The target was a lipocalin-like domain-containing protein from Intrasporangiaceae, and the binder was a helical minibinder of 93 residues.

Target sequence: MDLLGQLEGTWHIVATTFPMWLSGKRTSPTFTYARRGDALEDDVAFQSGGRTKHIRGIDTPTGPTSFEWRGNGLLKVLSSRWQVTHLADDRSCAIITFDKTLFTPAGVDVISRSAAPDDAMWRAIDEELARQGNAGVQRLTPNAVREPS

Starting binder: QDYLEFLQHMDVDHDALADEAVKEGKLSKRTARKMKRAFKKVLKTLTDEEREKLAKLVMKMFEIIEDEDYSEEKEKELDKEIDEFVKEVEKRQ

The predicted pose of the binder on its target:
Amino acid sequence: MDLLGQLEGTWHIVATTFPMWLSGKRTSPTFTYARRGDALEDDVAFQSGGRTKHIRGIDTPTGPTSFEWRGNGLLKVLSSRWQVTHLADDRSCAIITFDKTLFTPAGVDVISRSAAPDDAMWRAIDEELARQGNAGVQRLTPNAVREPS
Amino acid sequence: QDYLEFLQHMDVDHDALADEAVKEGKLSKRTARKMKRAFKKVLKTLTDEEREKLAKLVMKMFEIIEDEDYSEEKEKELDKEIDEFVKEVEKRQ
């Protein structure tokens, strides 16, 4: 199965460097990918103000593990360059790195099929982040079901 | 404005943005050409503070494009803010 097929479906963002996720204003962020020919349809979804919000675009391969994102419609004037720098053998999680832009430094998202990775998965993720030299990646708290006492 | 904060993480094609605003009927061709020339002149030399101000101008442009109706008043305000931004950058140089 090629990389596009391996990425298809929904991934929860479980750790990140990006303030938009870390602020707590936008919760339960996901990436959903659907293959369209040699590209991926891309749906970034999250909860904000009690509503589900979406930012949609197209990911076009620019190399074996790299992509350029472009927004749909009016957002087509926006672009981002990103790479899969790690994909677990069982496809349970991945590390996505983003090139710097005019406005922000390079960043990292850790994505997972599960909204709540177990300890073994976190151990593997943390080892790979350290190997890549990626600092400042912070875990996102899953949207709470009420805390057990 | 959740997607406006998302925009801060993206590269923006400023010429394409101006062209899209004209195509959507939200800016005149004259204003778009002025904007393209102004940004080309100043983008090579921006400080971090100036880049942040530019990002805010880009966000305002997206808000204008996303409005259902054309607003001459919003276009005039954007034009004034672009002029002020360019003057500030040129004065520093």

The site on the target included a hydrophobic stretch around L74, L75, V77 and L78, strand residues I55, W69, S79 and S80, and a loop bearing T101, L102, F103 and T104. F18, P19 and M20 completed the nonpolar surface, while R26, K53 and K76 supplied positive charge. All structures and outcomes here came from a prediction model rather than measurement, and real binding may differ.

## Variant 1: F62H

F62H ranked lower than the starting design. From the binder's fourth helix, F62 had rested against target L75, V77 and L78. With histidine there, the model could not place the binder reliably. A smaller, polar ring was probably a poor partner for these aliphatic side chains.

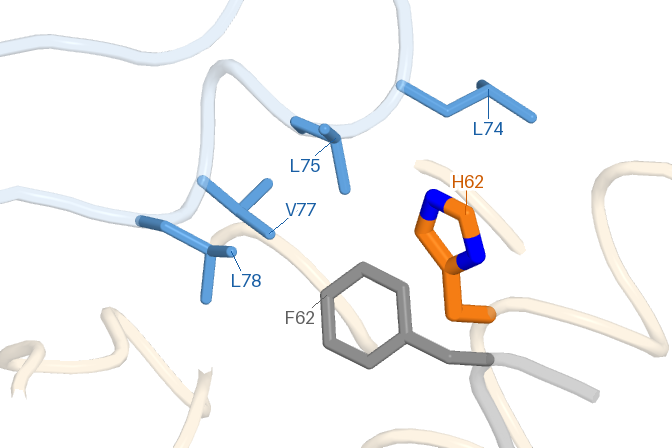
F62H beside target L74, L75, V77 and L78, with the old side chain gray, the new one orange and target residues blue. These views use one predicted model apiece and draw its polar contacts as dashes; a bond that most other predictions lack is treated as absent in the text.

## Variant 2: D2Y

By the model, D2Y made binding less likely. Binder D2 had formed salt bridges with target R26 and K53, hydrogen-bonded to S48 and lain against F46. The variant's pose was uncertain, but losing a negative charge between basic residues was a plausible cause. The starting design remained the running best.

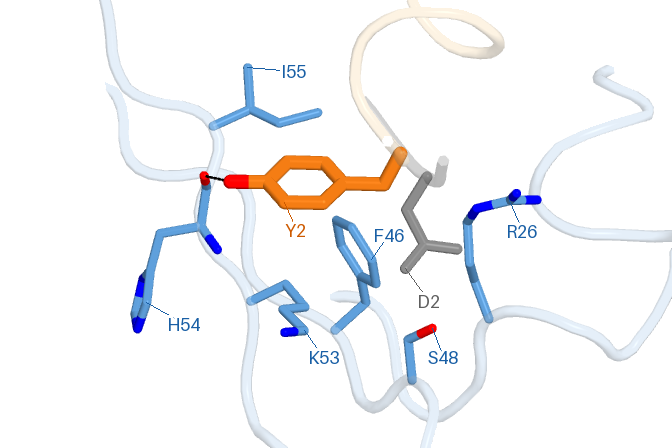
D2Y near target R26, F46, S48 and K53.

## Variant 3: H9Q/R51K

H9Q/R51K ranked far higher and became the running best. Binder H9 had contacted target F18, M20 and T104, whereas glutamine kept only F18. At binder position 51, arginine had leaned on target L102; lysine also reached F103 and hydrogen-bonded to the L102 backbone.

Elsewhere, binder E5 gained target M20, Q8 made a backbone hydrogen bond to T104 and L54 met F103, while E24 left L74. A closer fit to the target's L102–T104 loop may have helped, though neither swap could be credited alone.

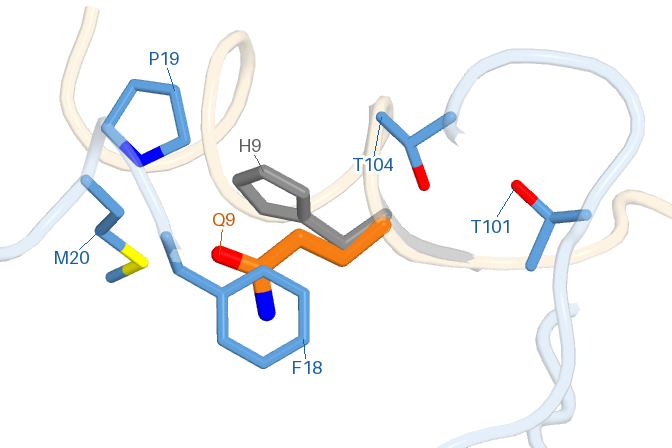
H9Q with target F18, P19, M20, T101 and T104.

## Variant 4: D11Q/F62I

With D11Q/F62I, the design was far less likely to bind, by the model. Binder D11 had paired backbones with target S79, formed a salt bridge with R81 and engaged T101 and L102. Binder F62 had covered target L74, L75, V77 and L78. No dependable pose emerged, so the swaps' effects were unresolved. Isoleucine is hydrophobic, but may have been too short to span the patch as phenylalanine did.

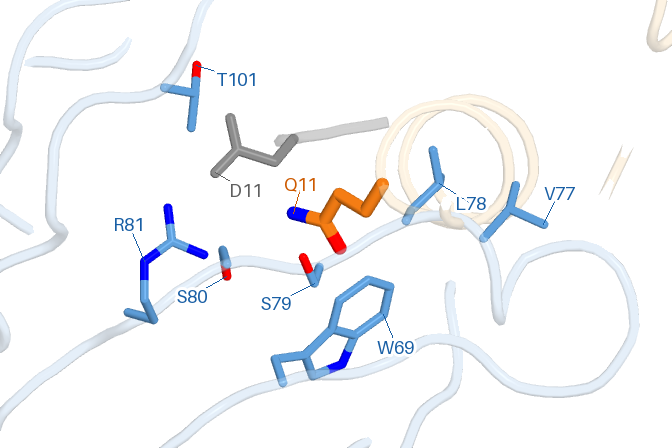
D11Q laid onto the earlier design's pose, near target S79, S80, R81 and T101.

## Variant 5: E20Y

The E20Y swap lowered the ranking. Binder E20 had both touched target L74 and formed a salt bridge with K76, and tyrosine kept only the L74 contact. Binder K23 no longer sat close to the like-charged K76, but that relief apparently did not make up for the lost charge pair.

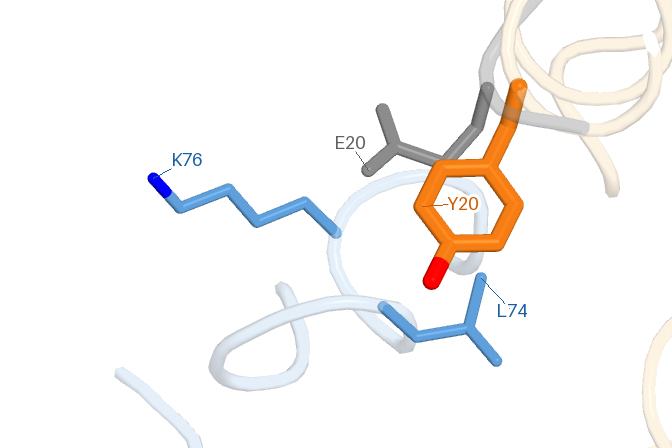
E20Y next to target L74 and K76.

## Variant 6: Q8N

Q8N fell below the running best. The shorter amide left binder position 8's backbone hydrogen bond to target T104 intact. Farther away, binder F62 lost touch with target L74, suggesting a small shift in the pose. The local contacts did not explain the decline.

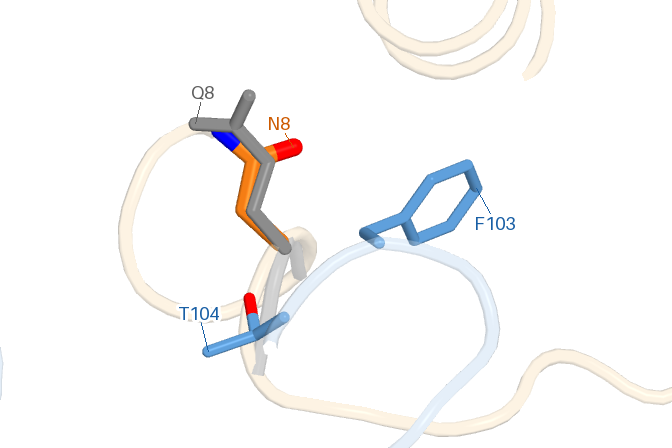
Q8N alongside target F103 and T104.

## Variant 7: D11N

The model judged D11N more likely to bind, and it joined H9Q/R51K in the running best. Asparagine preserved the backbone pairing with target S79 but gave up aspartate's salt bridge to R81 and its contacts with T101 and L102. Binder F6 also lost target L78.

These losses did not account for a gain. Burying a charge means stripping away its water, so a neutral residue of the same size may have sat more easily here. The R81 salt bridge, at least, was dispensable.

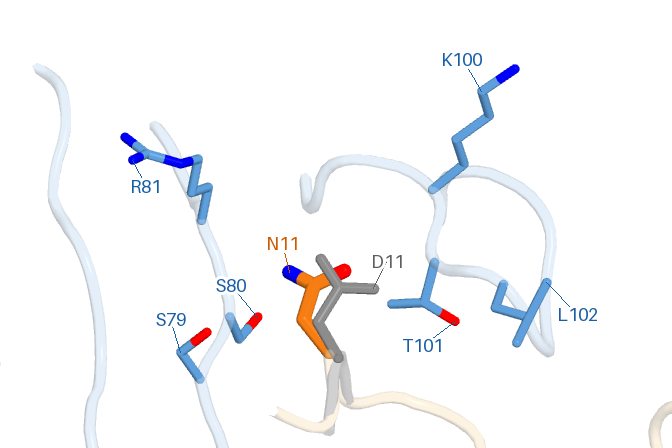
D11N among target S79, R81, T101 and L102.

## Variant 8: Q1W/Q9F

Q1W/Q9F ranked far lower. Binder Q1 had grazed target R26, and tryptophan found no stable partner. F9 extended the binder's contact from target F18 to P19 and M20, and N11 gained a hydrogen bond to the S79 backbone. However, binder D2 lost its packing against R26 and its bond to S48, and Q8 lost its bond to T104. One or both bulky rings may have displaced the binder's N-terminal segment.

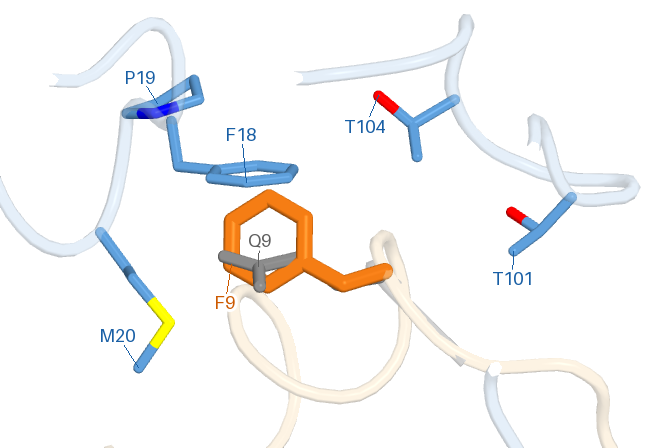
Q9F facing target F18, P19 and M20.

## Variant 9: E20Y

E20Y, now on the design carrying N11, was less likely to bind, by the model. Tyrosine again stayed against target L74 without the K76 salt bridge. Binder D13 gained target V77, V12 lost F103, and K23 moved away from K76. The repeated result supported a role for glutamate's charge.

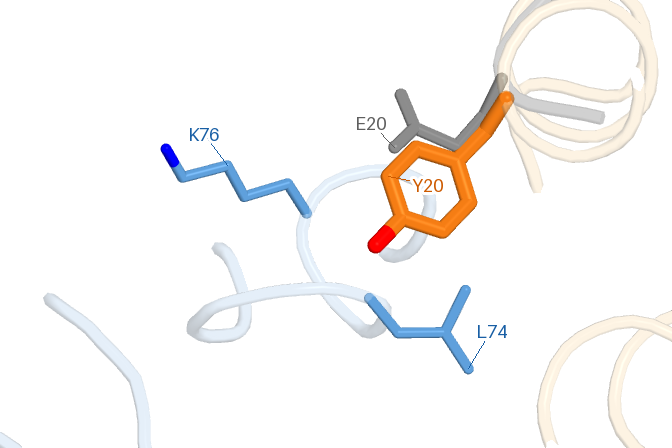
E20Y with target L74 and K76.

## Variant 10: E5R/E20D

The pair E5R/E20D ranked below the running best. Arginine at binder position 5 kept contact with target M20 but replaced a salt bridge to R26 with a like charge. Aspartate at position 20 retained the K76 salt bridge but no longer reached L74. Binder F62 also lost L74, and D2 lost packing against R26. Either the charge reversal or the shorter acid could have been responsible.

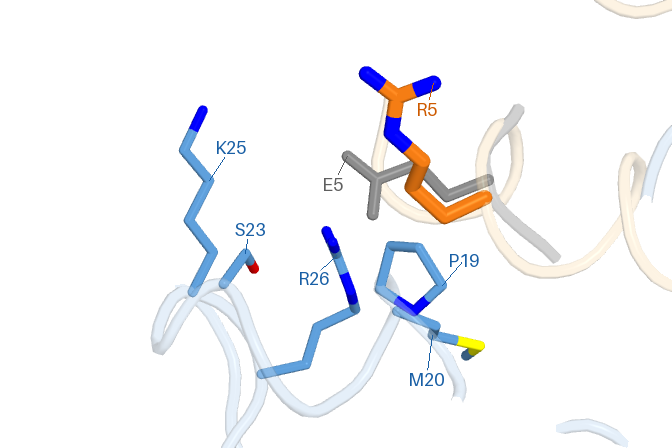
E5R near target P19, M20, K25 and R26.

## Variant 11: L17I

L17I left the design far less likely to bind, by the model. Both isomers contacted target V77, but binder V12 lost F103 and F62 lost L74. Isoleucine branches next to the backbone and suits helices less well, so it may have disturbed the seating of the binder's second helix. The contact changes alone seemed small for such a drop.

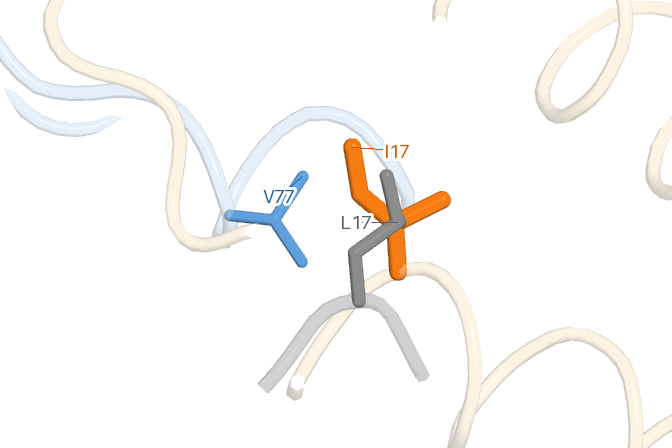
L17I against target V77.

## Variant 12: Y3M/H14Y

Y3M/H14Y ranked higher, and both swaps were carried into the running best. Methionine took over tyrosine's contact with target I55. Binder H14 had lacked a lasting partner, while Y14 brushed target L102 and F103. Binder F6 regained L78 and D13 gained V77, although V12 lost F103 and K51 lost its hydrogen bond to L102. Flexible methionine may have let the first helix settle better, but the swaps were not tested separately.

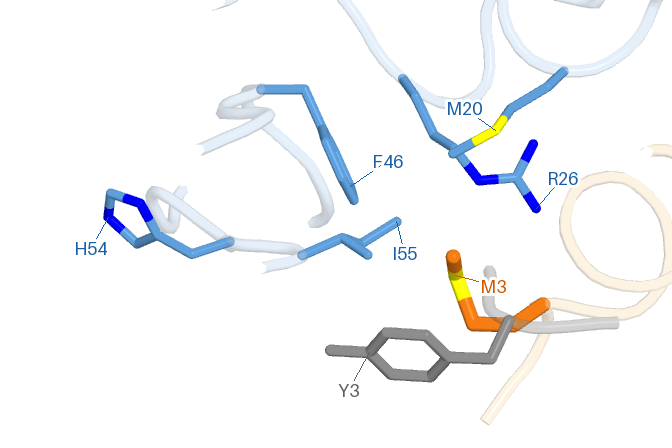
Y3M near target M20, R26, F46 and I55.

## Variant 13: A16Y/L17Y

A16Y/L17Y dropped far down the ranking. Binder A16 and L17 had both sat against target V77, and with tyrosines the model found no trustworthy arrangement for the complex. The rings probably crowded a spot that had fitted a methyl group and a leucine, though either could have done the damage.

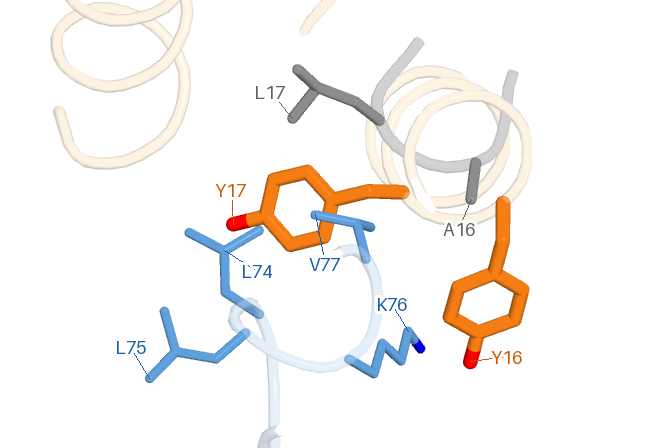
A16Y and L17Y laid onto the earlier design's pose, by target L74, L75, K76 and V77.

## Variant 14: L7I/M10V

L7I/M10V ranked about level with the running best and was not kept. Binder position 7 switched from target L78 to F103. M10 had reached target W69, L78 and S80, whereas the shorter valine touched only L78. Binder D2 gained F46, M3 gained L75 and Q9 bonded to the M20 backbone, while E5 lost M20 and backbone hydrogen bonds to R26 and T101 disappeared. The gains and losses may have offset each other.

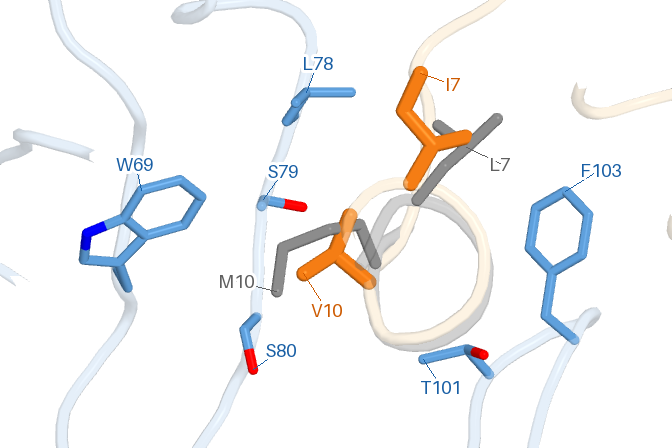
M10V and L7I with target W69, L78, S80 and F103.

## Variant 15: E20Y/A55L

By the model, E20Y/A55L was about as likely to bind as the running best, which stayed in place. Y20 touched target L74 without a K76 salt bridge, and binder Q8 lost its bond to T104. Like alanine, L55 contacted target F103. Its larger surface may have compensated for the tyrosine, but E20Y had not been tried alone on this background.

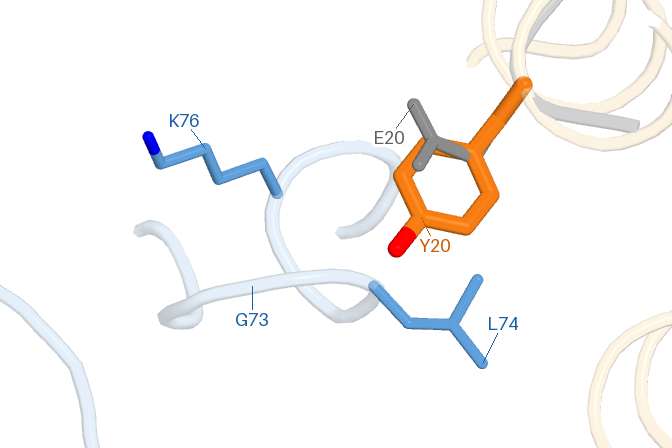
E20Y near target G73, L74 and K76.

## Variant 16: E20Y/V58A

For E20Y/V58A, the ranking was far lower. The K76 salt bridge was again lost. Binder V58 had made no sustained target contact, and alanine only skimmed F103. Binder M3 gained target L75 and E5 lost M20, among other N-terminal shifts. Since other E20Y variants had fallen less or held level, V58A was the likelier source of the extra loss, perhaps by weakening the binder's own core.

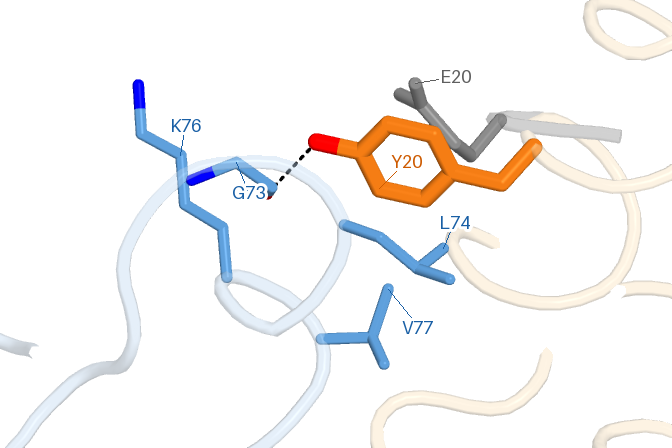
E20Y beside target G73, L74, K76 and V77.

## Variant 17: Q1N/E20Y

Q1N/E20Y made no clear difference to the ranking and was not adopted. The faint contact at binder position 1 moved from target K53 to R26, and Y20 again kept L74 without the K76 salt bridge. Binder D2, M3 and L7 gained F46, L75 and F103, respectively, while backbone hydrogen bonds to R26, T101 and T104 were lost. The added packing may have balanced the missing polar contacts.

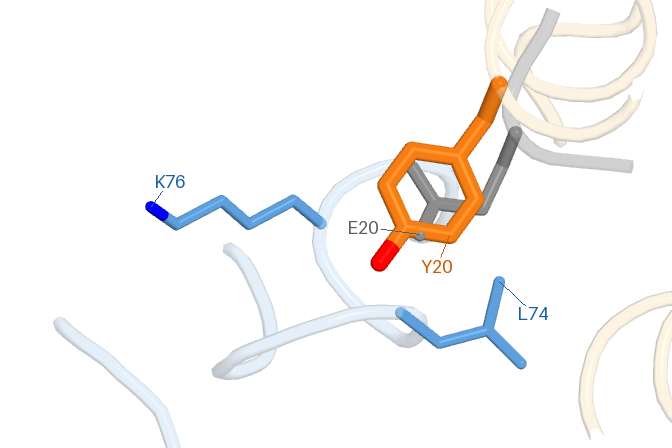
E20Y by target L74 and K76.

## Overall best

The best design was variant 12, carrying Y3M/H9Q/D11N/H14Y/R51K. It ranked far higher than the start, and its interface was predicted with confidence.

Final binder: QDMLEFLQQMNVDYDALADEAVKEGKLSKRTARKMKRAFKKVLKTLTDEEKEKLAKLVMKMFEIIEDEDYSEEKEKELDKEIDEFVKEVEKRQ

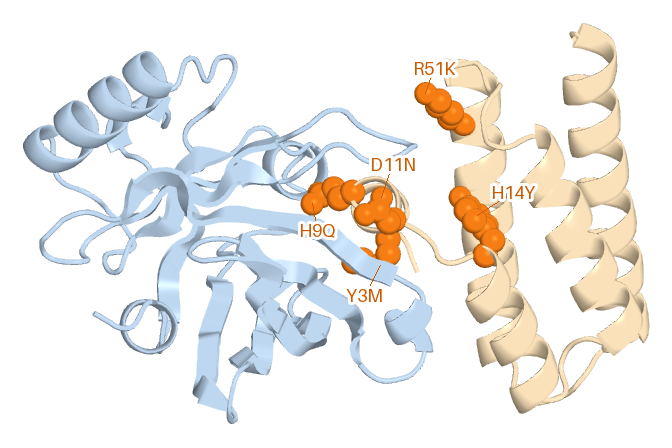
The whole final complex, with the target pale blue, the binder pale orange and side chains that differ from the start as orange spheres.

## What the predictions favored

The predictions favored close-fitting hydrophobic side chains over target L74, V77 and L78. Phenylalanine suited binder position 62, with alanine at 16 and leucine at 17 beside V77. Binder M3, F6, L7 and M10 together covered target M20, I55, W69 and L78, although positions 7 and 10 tolerated isoleucine and valine as a pair. Binder L46, L54 and A55 met target L102 and F103.

Binder N11 and D13 paired backbones with target S79 and V77, and neutral asparagine was preferred to aspartate at 11. Glutamine was preferred to asparagine at 8. Q9 with K51 brought the largest predicted gain, and M3 with Y14 added to it, each only as a pair. Acids at binder positions 2 and 5 complemented target R26. Glutamate at 20 served both L74 and K76, and no variant replacing it ranked higher, though some held level.

The model disfavored histidine at 62, tyrosine at 2 and isoleucine at 17. Combined swaps also warned against bulky rings at 1 and 9 or at 16 and 17, isoleucine at 62, positive charge at 5 and a smaller residue at 58. Overall, the predictions favored nonpolar side chains shaped to their spaces, intact backbone pairing and acids facing the target's R26 and K76.